The target is an ArnR1-like winged helix-turn-helix domain-containing protein from Thermocladium.

Target sequence: MRDSKKKRSRIEIIADILKYLDNNGCSRPTRMSTALNLSYDKLMDYVKELAAKGMIETNIEGICITSRGLQFLREYIRWSSFAKSFGIDI

Starting antibody Fv, with VH and VL each numbered sequentially: VH: EVKLEESGGGLVQPGGSMKLSCVASGFSALLYGMNWVRQSPEKGLDWVAEIEELAGKLVTHYAESVKGRFTISRDDSKNSVYLQMNNLRPEDTGIYYCTPFSGALDYWGQGTLVTVSA VL: DVVMTQTPLSLPVSLGDQASISCRSSQSLLSSNGNTRLHWFLQKPGQSPKLLIYKVSNRASGVPERFSGSGSGTDFTLKISRVEAEDLGVYFCSQKLVNLQTFGGGTKLEIK

Co-folded model of the target and the binder:
């Protein structure tokens, strides 16, 4: 029986982070860690990277998605949907 | 060309049940959260339910007015989202849209009319 | 529940006028630099709603620059600098705080 629990790729994790922030607004790392199934340390590594790329920002309200992050998410969904139409999961 | 096609609406008596369907094409409903939103002349737009997958887990949320009566679900193989509506009330009358309803994706179907009347 | 109150309910204008629509929430939406999930939609007659402004002030793709959004906390405003015929219809604000979404009652923009 094939296990449906698979290790997520780096881009899938980035997309999950951005989806969470788009859906929930500015968020605290501890709630994100649980929801995204990431250790706190691993989440914060991604947060540093995404902040450096301007896709998120950190302020008094927590971790927040930016317009640049939303743009990335939109294009990721479009491309992944296109690939899936050929039977390719990304 | 993204398309969302709602169906399954119609006339039903109070206390009855109905199941709405939404078929997505041009994008995968698996990749983002999907919502049911309804509209009536008396109440305007009224969010009903949300289903999304995050980190491999399905998460659902419901408006308080429908909690316990409505169930949102999806079928990944058919790229479809459903709304099972039980114990229907006249207040549930309206046009039901399915939509990702987000800043990243703004697609709405044409809606399906649900009328709950004696 | 977060209640969203729109004013006015009906806004008659002449073409070329500036229009201003208010949306007030019953509790703070915790505004920060566009990450407050306050959105504006336009529904033209016979059509589904379409996104105009997301996260207070960000124009959706293809939305003209004459549309602008502003506000913070509980008070939000949509402005149209010069109303055109294609702008007529019903405007809704919406919010998503955590996993609870609600809409304003709508503002009908119509010709005098």
């Amino acid at each position: 029986m094939r296990d449906s629990k698979k290790k997520r790729s780096r881009i899938e994790i980035i997309a999950d982070i951005l989806k969470y922030l788009d859906n929930n607004g500015c968020s605290r790392p501890t709630r994100m860690s649980t929801a995204l199934n990431l250790s706190y340390d691993k989440l914060m590594d991604y947060v540093k990277e995404l902040a450096a790329k301007g896709m998120i920002e950190t302020n008094i309200e927590g971790i927040c998605i930016t317009s640049r992050g939303l743009q990335f998410l939109r294009e990721y969904i479009r491309w992944s949907s296109f690939a899936k139409s050929f039977g390719i999961d990304i | 060309e993204v398309k969302l096609e709602e169906s399954g609406g119609g006339l039903v008596q109070p206390g009855g049940s109905m199941k709405l369907s939404c078929v997505a094409s041009g994008f995968s409903a698996l990749l983002y959260g999907m919502n049911w939103v309804r509209q009536s002349p008396e109440k305007g737009l009224d969010w009903v339910a949300e289903i999304e997958e995050l980190a491999g887990k399905l998460v659902t949320h419901y408006a308080e007015s429908v909690k316990g009566r409505f169930t949102i679900s999806r079928d990944d193989s058919k790229n479809s989202v459903y709304l099972q509506m039980n114990n229907l009330r006249p207040e549930d009358t309206g046009i039901y849209y399915c939509t990702p309803f987000s800043g990243a994706l703004d697609y709405w179907g044409q809606g399906t009319l649900v009328t709950v009347s004696a | 529940d977060v209640v969203m109150t729109q004013t006015p309910l009906s806004l008659p204008v002449s073409l070329g006028d500036q229009a201003s629509i208010s949306c007030r929430s019953s509790q703070s939406l915790l505004s920060s630099n566009g990450n407050t999930r306050l959105h504006w939609f336009l529904q033209k007659p016979g059509q589904s709603p379409k996104l105009l402004i997301y996260k207070v002030s960000n124009r959706a793709s293809g939305v003209p620059e004459r549309f602008s959004g502003s506000g913070s906390g509980t008070d939000f405003t949509l402005k149209i600098s010069r109303v055109e015929a294609e702008d007529l219809g019903v405007y809704f604000c919406s919010q998503k705080l955590v996993n609870l979404q609600t809409f304003g009652g709508g503002t009908k923009l119509e010709i005098k």

Every structure and binding outcome here is computed rather than measured.

## Round 1

Q: The starting design, our first template, has no reliable pose to read contacts from. What happens with S to D at position 28 and A to K at position 104 of VH?

A: Computed binding goes down. The variant also lacks a reliable pose, so contacts offer no explanation.

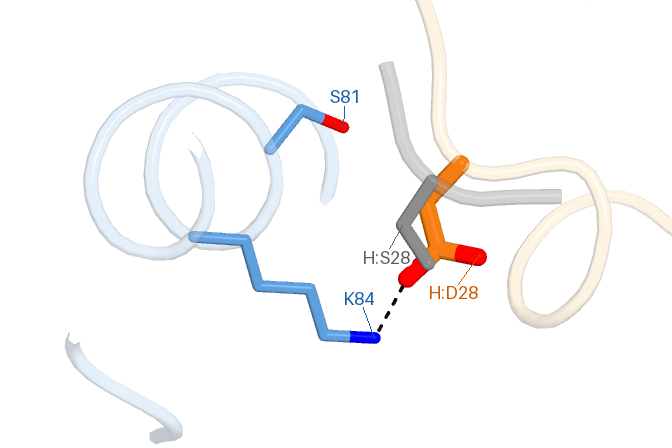
VH S28D near target S81 and K84, with old side chains in gray, new ones in orange and target residues in blue. Each close-up shows one of several predicted models, with close polar atoms joined by dashes; some don't hold up in repeat predictions, and the text doesn't count them.

## Round 2

Q: What about G to P at position 33, in CDR-H1 of the same unplaced template?

A: The mutation is predicted to boost binding and is kept. A credible pose emerges, with VH P33 against target N23. Proline restricts the backbone and may hold the loop in a suitable shape.

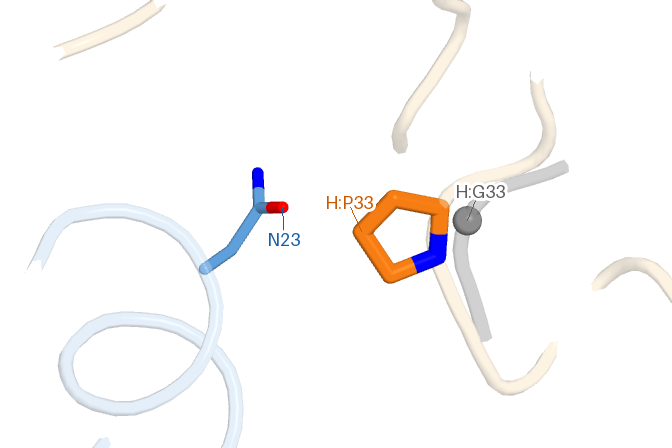
VH G33P beside target N23.

## Round 3

Q: VH S28 has a backbone hydrogen bond to target S81, while VL T36 makes no lasting contact. How do S to D at VH position 28 and T to S at VL position 36 fare?

A: The modelled interaction gets stronger, and both enter the template. VH D28 forms a salt bridge with target K84, hydrogen-bonds to S80 and pairs backbone to backbone with I77. VL S36 still makes no steady contact, so the aspartate is the likelier cause, though the pair is not separated.

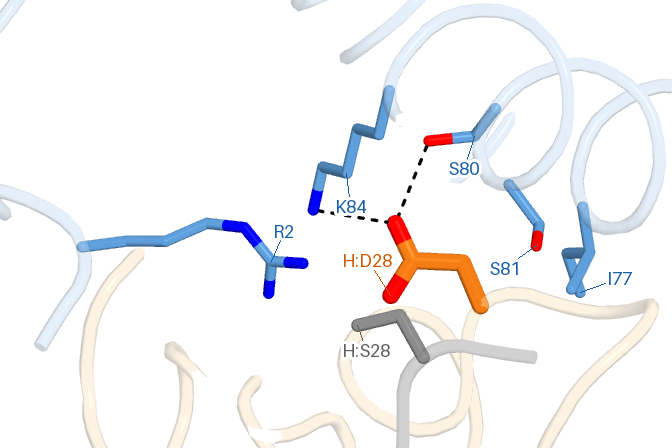
VH S28D with target I77, S80, S81 and K84.

## Round 4

Q: VH E52 hydrogen-bonds to target N23, and VH A104 has a backbone hydrogen bond to target R74. What follows from E to S at position 52 and A to H at position 104?

A: Computed binding drops sharply, and the pose becomes unreliable. Serine may be too short to reach the target, or histidine too bulky for its place.

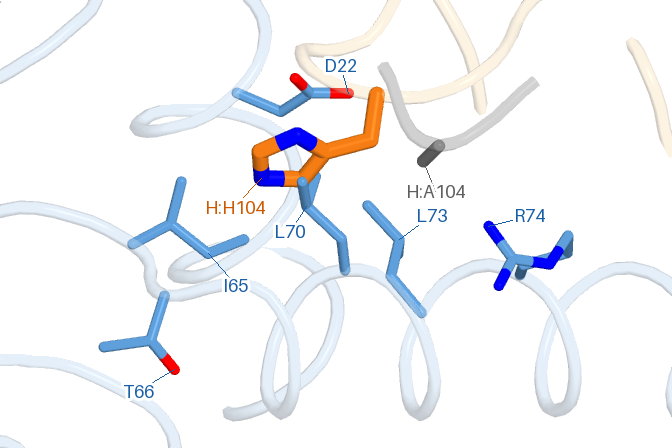
VH A104H overlaid on the template's pose, near target D22, L70, L73 and R74.

## Round 5

Q: VH G103, in CDR-H3, only grazes target D22, L70 and R74. What does G to S at position 103 do?

A: It is computed to be unfavorable. The serine gains hydrogen bonds to target D22 and R74, but VH D28 loses those to I77 and S80. A side chain here may shift the whole fit.

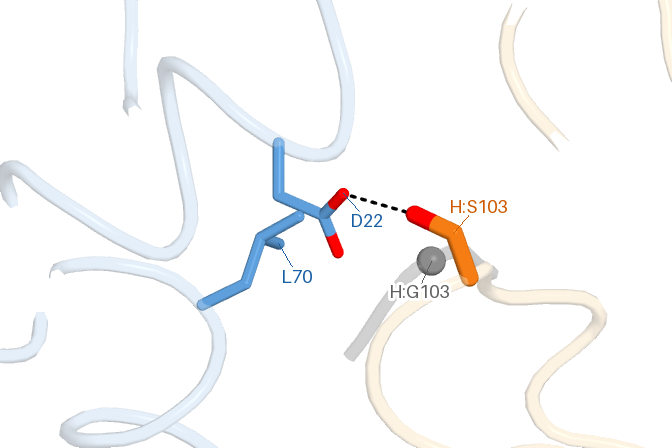
VH G103S beside target D22 and L70.

## Round 6

Q: VH A104 bonds to target R74, and the framework residue VL Y54 rests on target L70. What about A to N at VH position 104 with Y to D at VL position 54?

A: This is expected to be a much weaker binder, with no dependable pose. Putting a charge against leucine could be costly, as could enlarging the alanine.

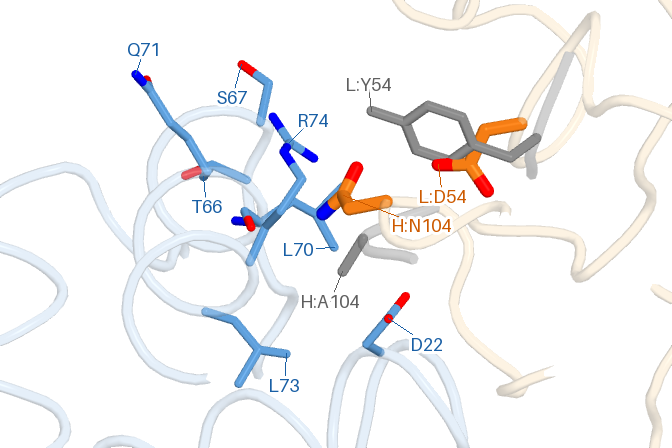
VH A104N and VL Y54D overlaid on the template's pose, near target D22, L70, L73 and R74.

## Round 7

Q: VH G103 still brushes target D22, L70 and R74. How does G to E at position 103 compare?

A: Computed binding goes down. The glutamate sits near the like charge of target D22, and VH D28 loses the same bonds as in round 5. Since neutral serine also falls short, repulsion is probably only part of the reason.

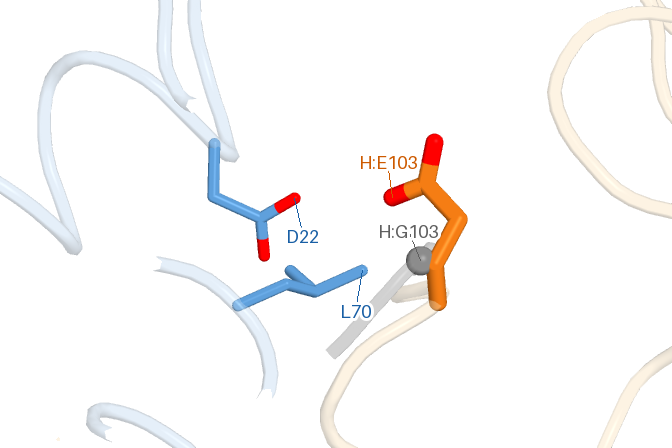
VH G103E beside target D22 and L70.

## Round 8

Q: VL R37, in CDR-L1, hydrogen-bonds to the backbone of target N23 and lies against N23 and N24. What comes of R to Q at position 37?

A: The mutation is computed to be favorable and joins the template. Glutamine keeps the hydrogen bond and now lies against target N24 and G25. A shorter, neutral donor may suit this uncharged polar patch.

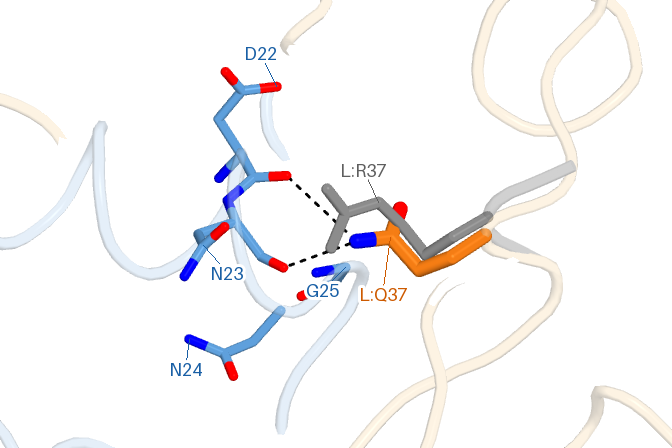
VL R37Q with target N23, N24 and G25.

## Round 9

Q: VH G56, in CDR-H2, has no stable contact. What is the effect of G to R at position 56?

A: The modelled interaction gets far weaker, leaving no trustworthy pose. No lost glycine contact explains this; perhaps the loop cannot accommodate arginine in this template.

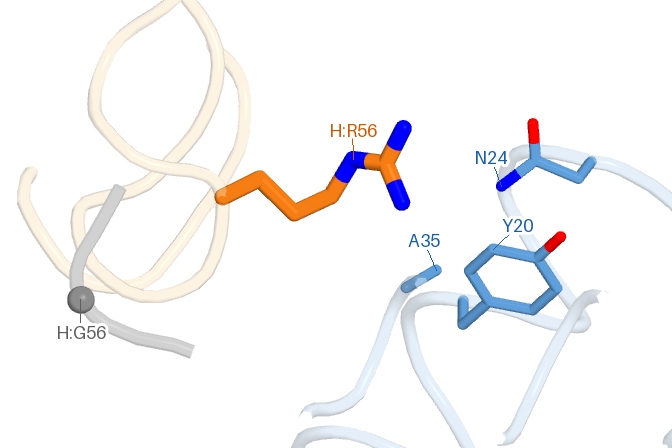
VH G56R overlaid on the template's pose, near target Y20, N24 and A35.

## Round 10

Q: VH L31 sits on target Y76 and I77, with a backbone hydrogen bond to K19. VL Q37 touches target N23, N24 and G25. What if we make L to D at VH position 31 and Q to R at VL position 37?

A: The pair is predicted to diminish binding greatly, and the pose becomes uncertain. Earlier templates dock with VL R37, so suspicion falls mainly on placing aspartate against a hydrophobic surface.

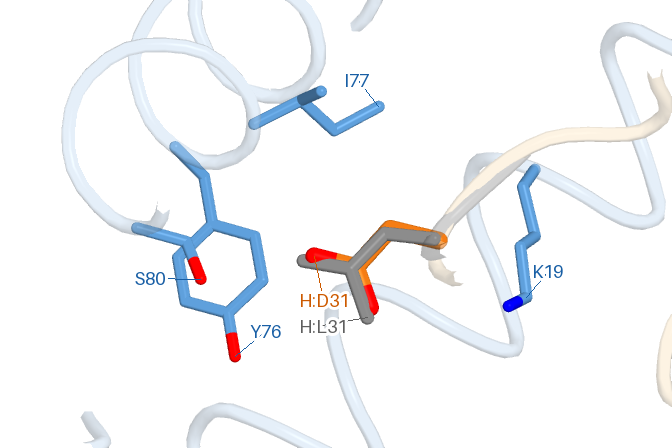
VH L31D overlaid on the template's pose, near target K19, Y76 and I77.

## Round 11

Q: VH F27 covers target I77 and R78, next to VH L31 on Y76 and I77. How do F to I at position 27 and L to Y at position 31 fare?

A: The variant is expected to be a weaker binder. VH I27 makes no steady contact, and VH Y31 trades target K19 and Y76 for S80 and S81. VH D28 also loses hydrogen bonds. Shape seems to matter here as well as hydrophobicity.

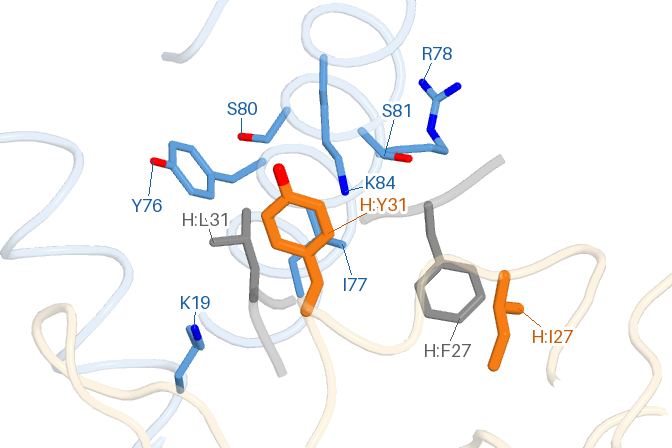
VH F27I and L31Y with target Y76, I77, R78, S80 and S81.

## Round 12

Q: VH P33 meets target N23, and VH L105 leans on target R74 and I77. What about P to T at position 33 and L to M at position 105?

A: Computed binding goes down. Methionine keeps the same partners, and threonine hydrogen-bonds to target N23. However, VL K96 loses a bond to that residue, and VH Y32 stops packing against target D22. Losing proline's rigidity is one possible cause.

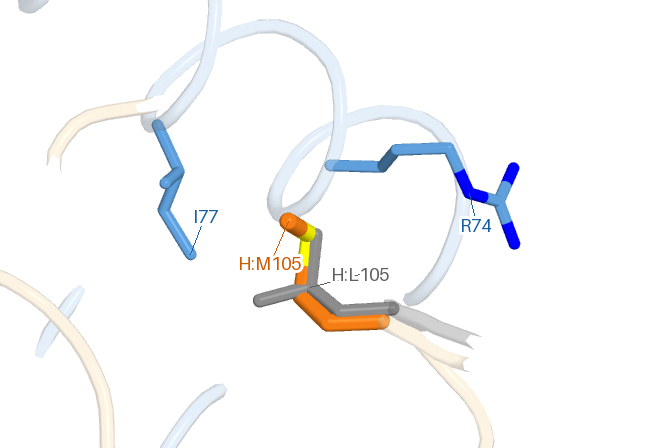
VH L105M beside target R74 and I77.

## Round 13

Q: In the current template, VH E52 only skims target N23. What does E to W at position 52 bring?

A: It is predicted to boost binding and is carried forward. The tryptophan spreads over target K19, Y20 and N23, and VH A104 gains a backbone hydrogen bond to target D22. The broad ring probably fills space that glutamate leaves open.

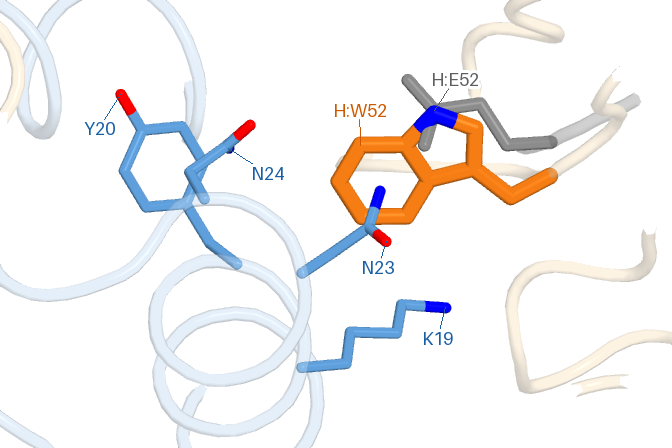
VH E52W with target K19, Y20 and N23.

## Round 14

Q: VL Q101, in CDR-L3, has no persistent contact. What happens with Q to V at position 101?

A: Computed binding is about the same, and the template stays. Valine does not engage the target either, which likely explains the indifference.

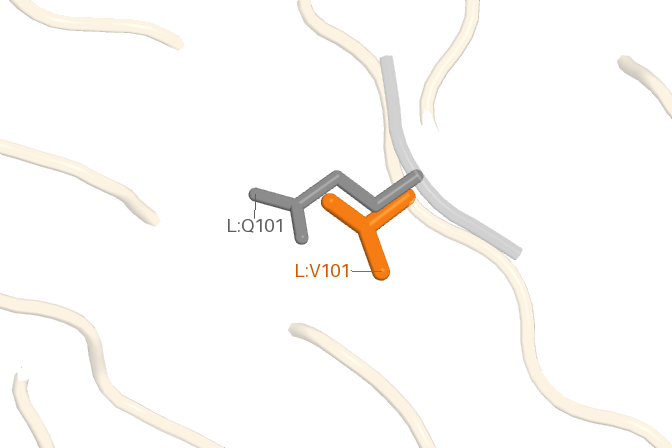
VL Q101V, with no target residue close enough to draw.

## Round 15

Q: VH L30 just reaches target K84. VH A55 rests on target L36, with a backbone hydrogen bond to D16. What follows from L to D at position 30 and A to Q at position 55?

A: The pair is computed to be strongly unfavorable. Yet the aspartate forms a salt bridge with target K84, and the glutamine reaches R8, L36 and N37. The bond to target D16 disappears, as does VH L54's contact with target K19, but the contacts do not readily explain so large a drop.

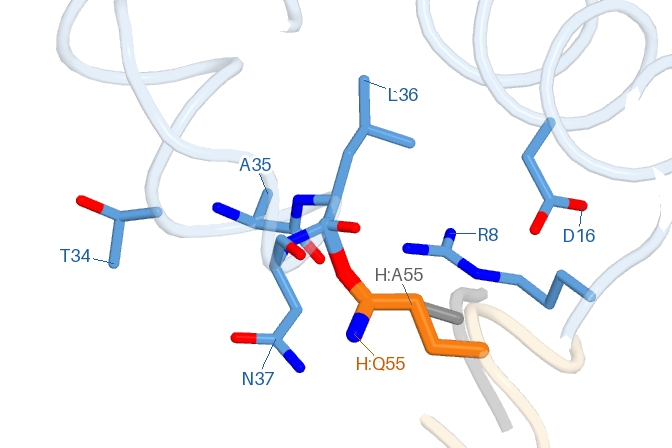
VH A55Q with target R8, D16, L36 and N37.

## Round 16

Q: VH Y107, in CDR-H3, lightly touches target R78. What about Y to E at position 107?

A: The modelled interaction is essentially unchanged, and the mutation is not kept. The glutamate forms no steady contact, so a nearby opposite charge apparently is not enough.

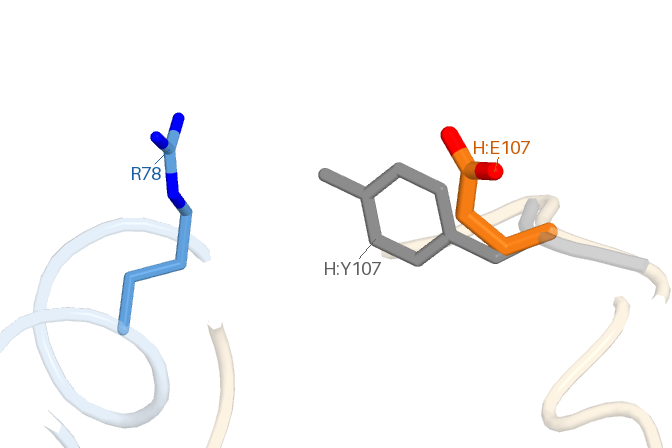
VH Y107E near target R78.

## Round 17

Q: VH L30 grazes target K84, and VH G56 has no stable partner. How do L to S at position 30 and G to R at position 56 fare?

A: Computed binding goes up, and both are kept. The serine remains marginal, while the arginine forms a salt bridge with target E12, lies against R8 and hydrogen-bonds to the backbone of K6. Unlike in round 9, VH W52 and S30 are present, and either might let the arginine settle.

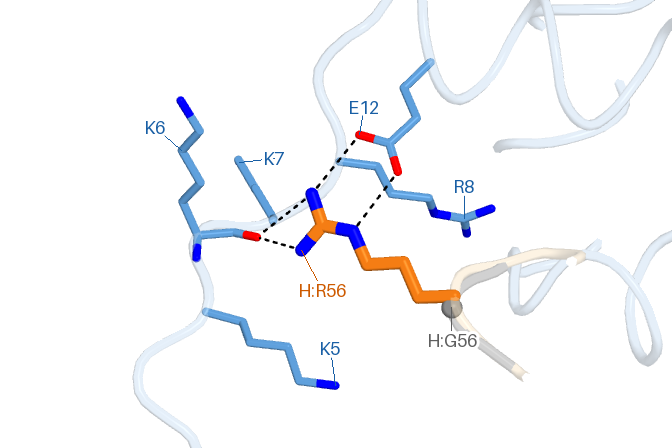
VH G56R with target K6, R8 and E12.

## What the predictions favor

The best design comes from round 17. It carries VH D28, S30, P33, W52 and R56 with VL S36 and Q37, has a confident modelled interface, and is expected to be a far stronger binder than the start.

Final sequence: VH: EVKLEESGGGLVQPGGSMKLSCVASGFDASLYPMNWVRQSPEKGLDWVAEIWELARKLVTHYAESVKGRFTISRDDSKNSVYLQMNNLRPEDTGIYYCTPFSGALDYWGQGTLVTVSA VL: DVVMTQTPLSLPVSLGDQASISCRSSQSLLSSNGNSQLHWFLQKPGQSPKLLIYKVSNRASGVPERFSGSGSGTDFTLKISRVEAEDLGVYFCSQKLVNLQTFGGGTKLEIK

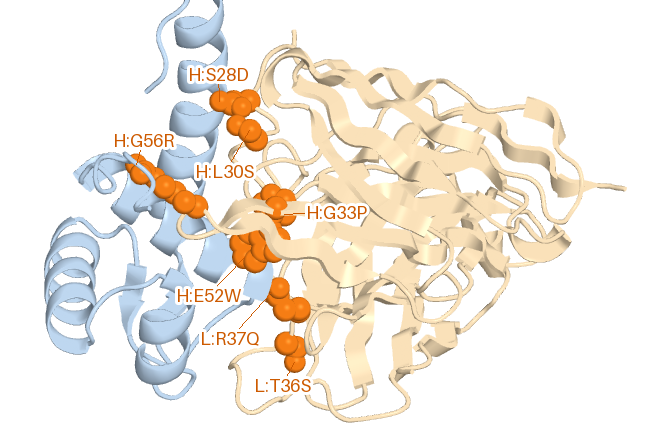
The final complex, with the target in pale blue, the binder in pale orange and side chains that differ from the start as orange spheres.

Around target K19 to N24, the predictions favor proline at VH 33, a broad aromatic ring at VH 52 and a neutral hydrogen-bond donor at VL 37. VH E50 and VL K96 hydrogen-bond to target N23, and VH Y32 and S102 to target D22.

Along the target helix from L70 to K84, they favor hydrophobic cover from VH F27, L31, Y32 and A104 and from VL Y54, with an aspartate at VH 28 facing target K84. On the other flank, VH L54 and A55 cover target L36, and arginine at VH 56 pairs with target E12, though it is favored only with VH W52 and S30 present.

The predictions argue against replacing glycine at VH 103. Less certainly, since these mutations come in pairs, they discourage enlarging VH 55 or 104 and putting acids at VH 31 or VL 54. A new hydrogen bond or salt bridge seems to help only when the surrounding fit survives.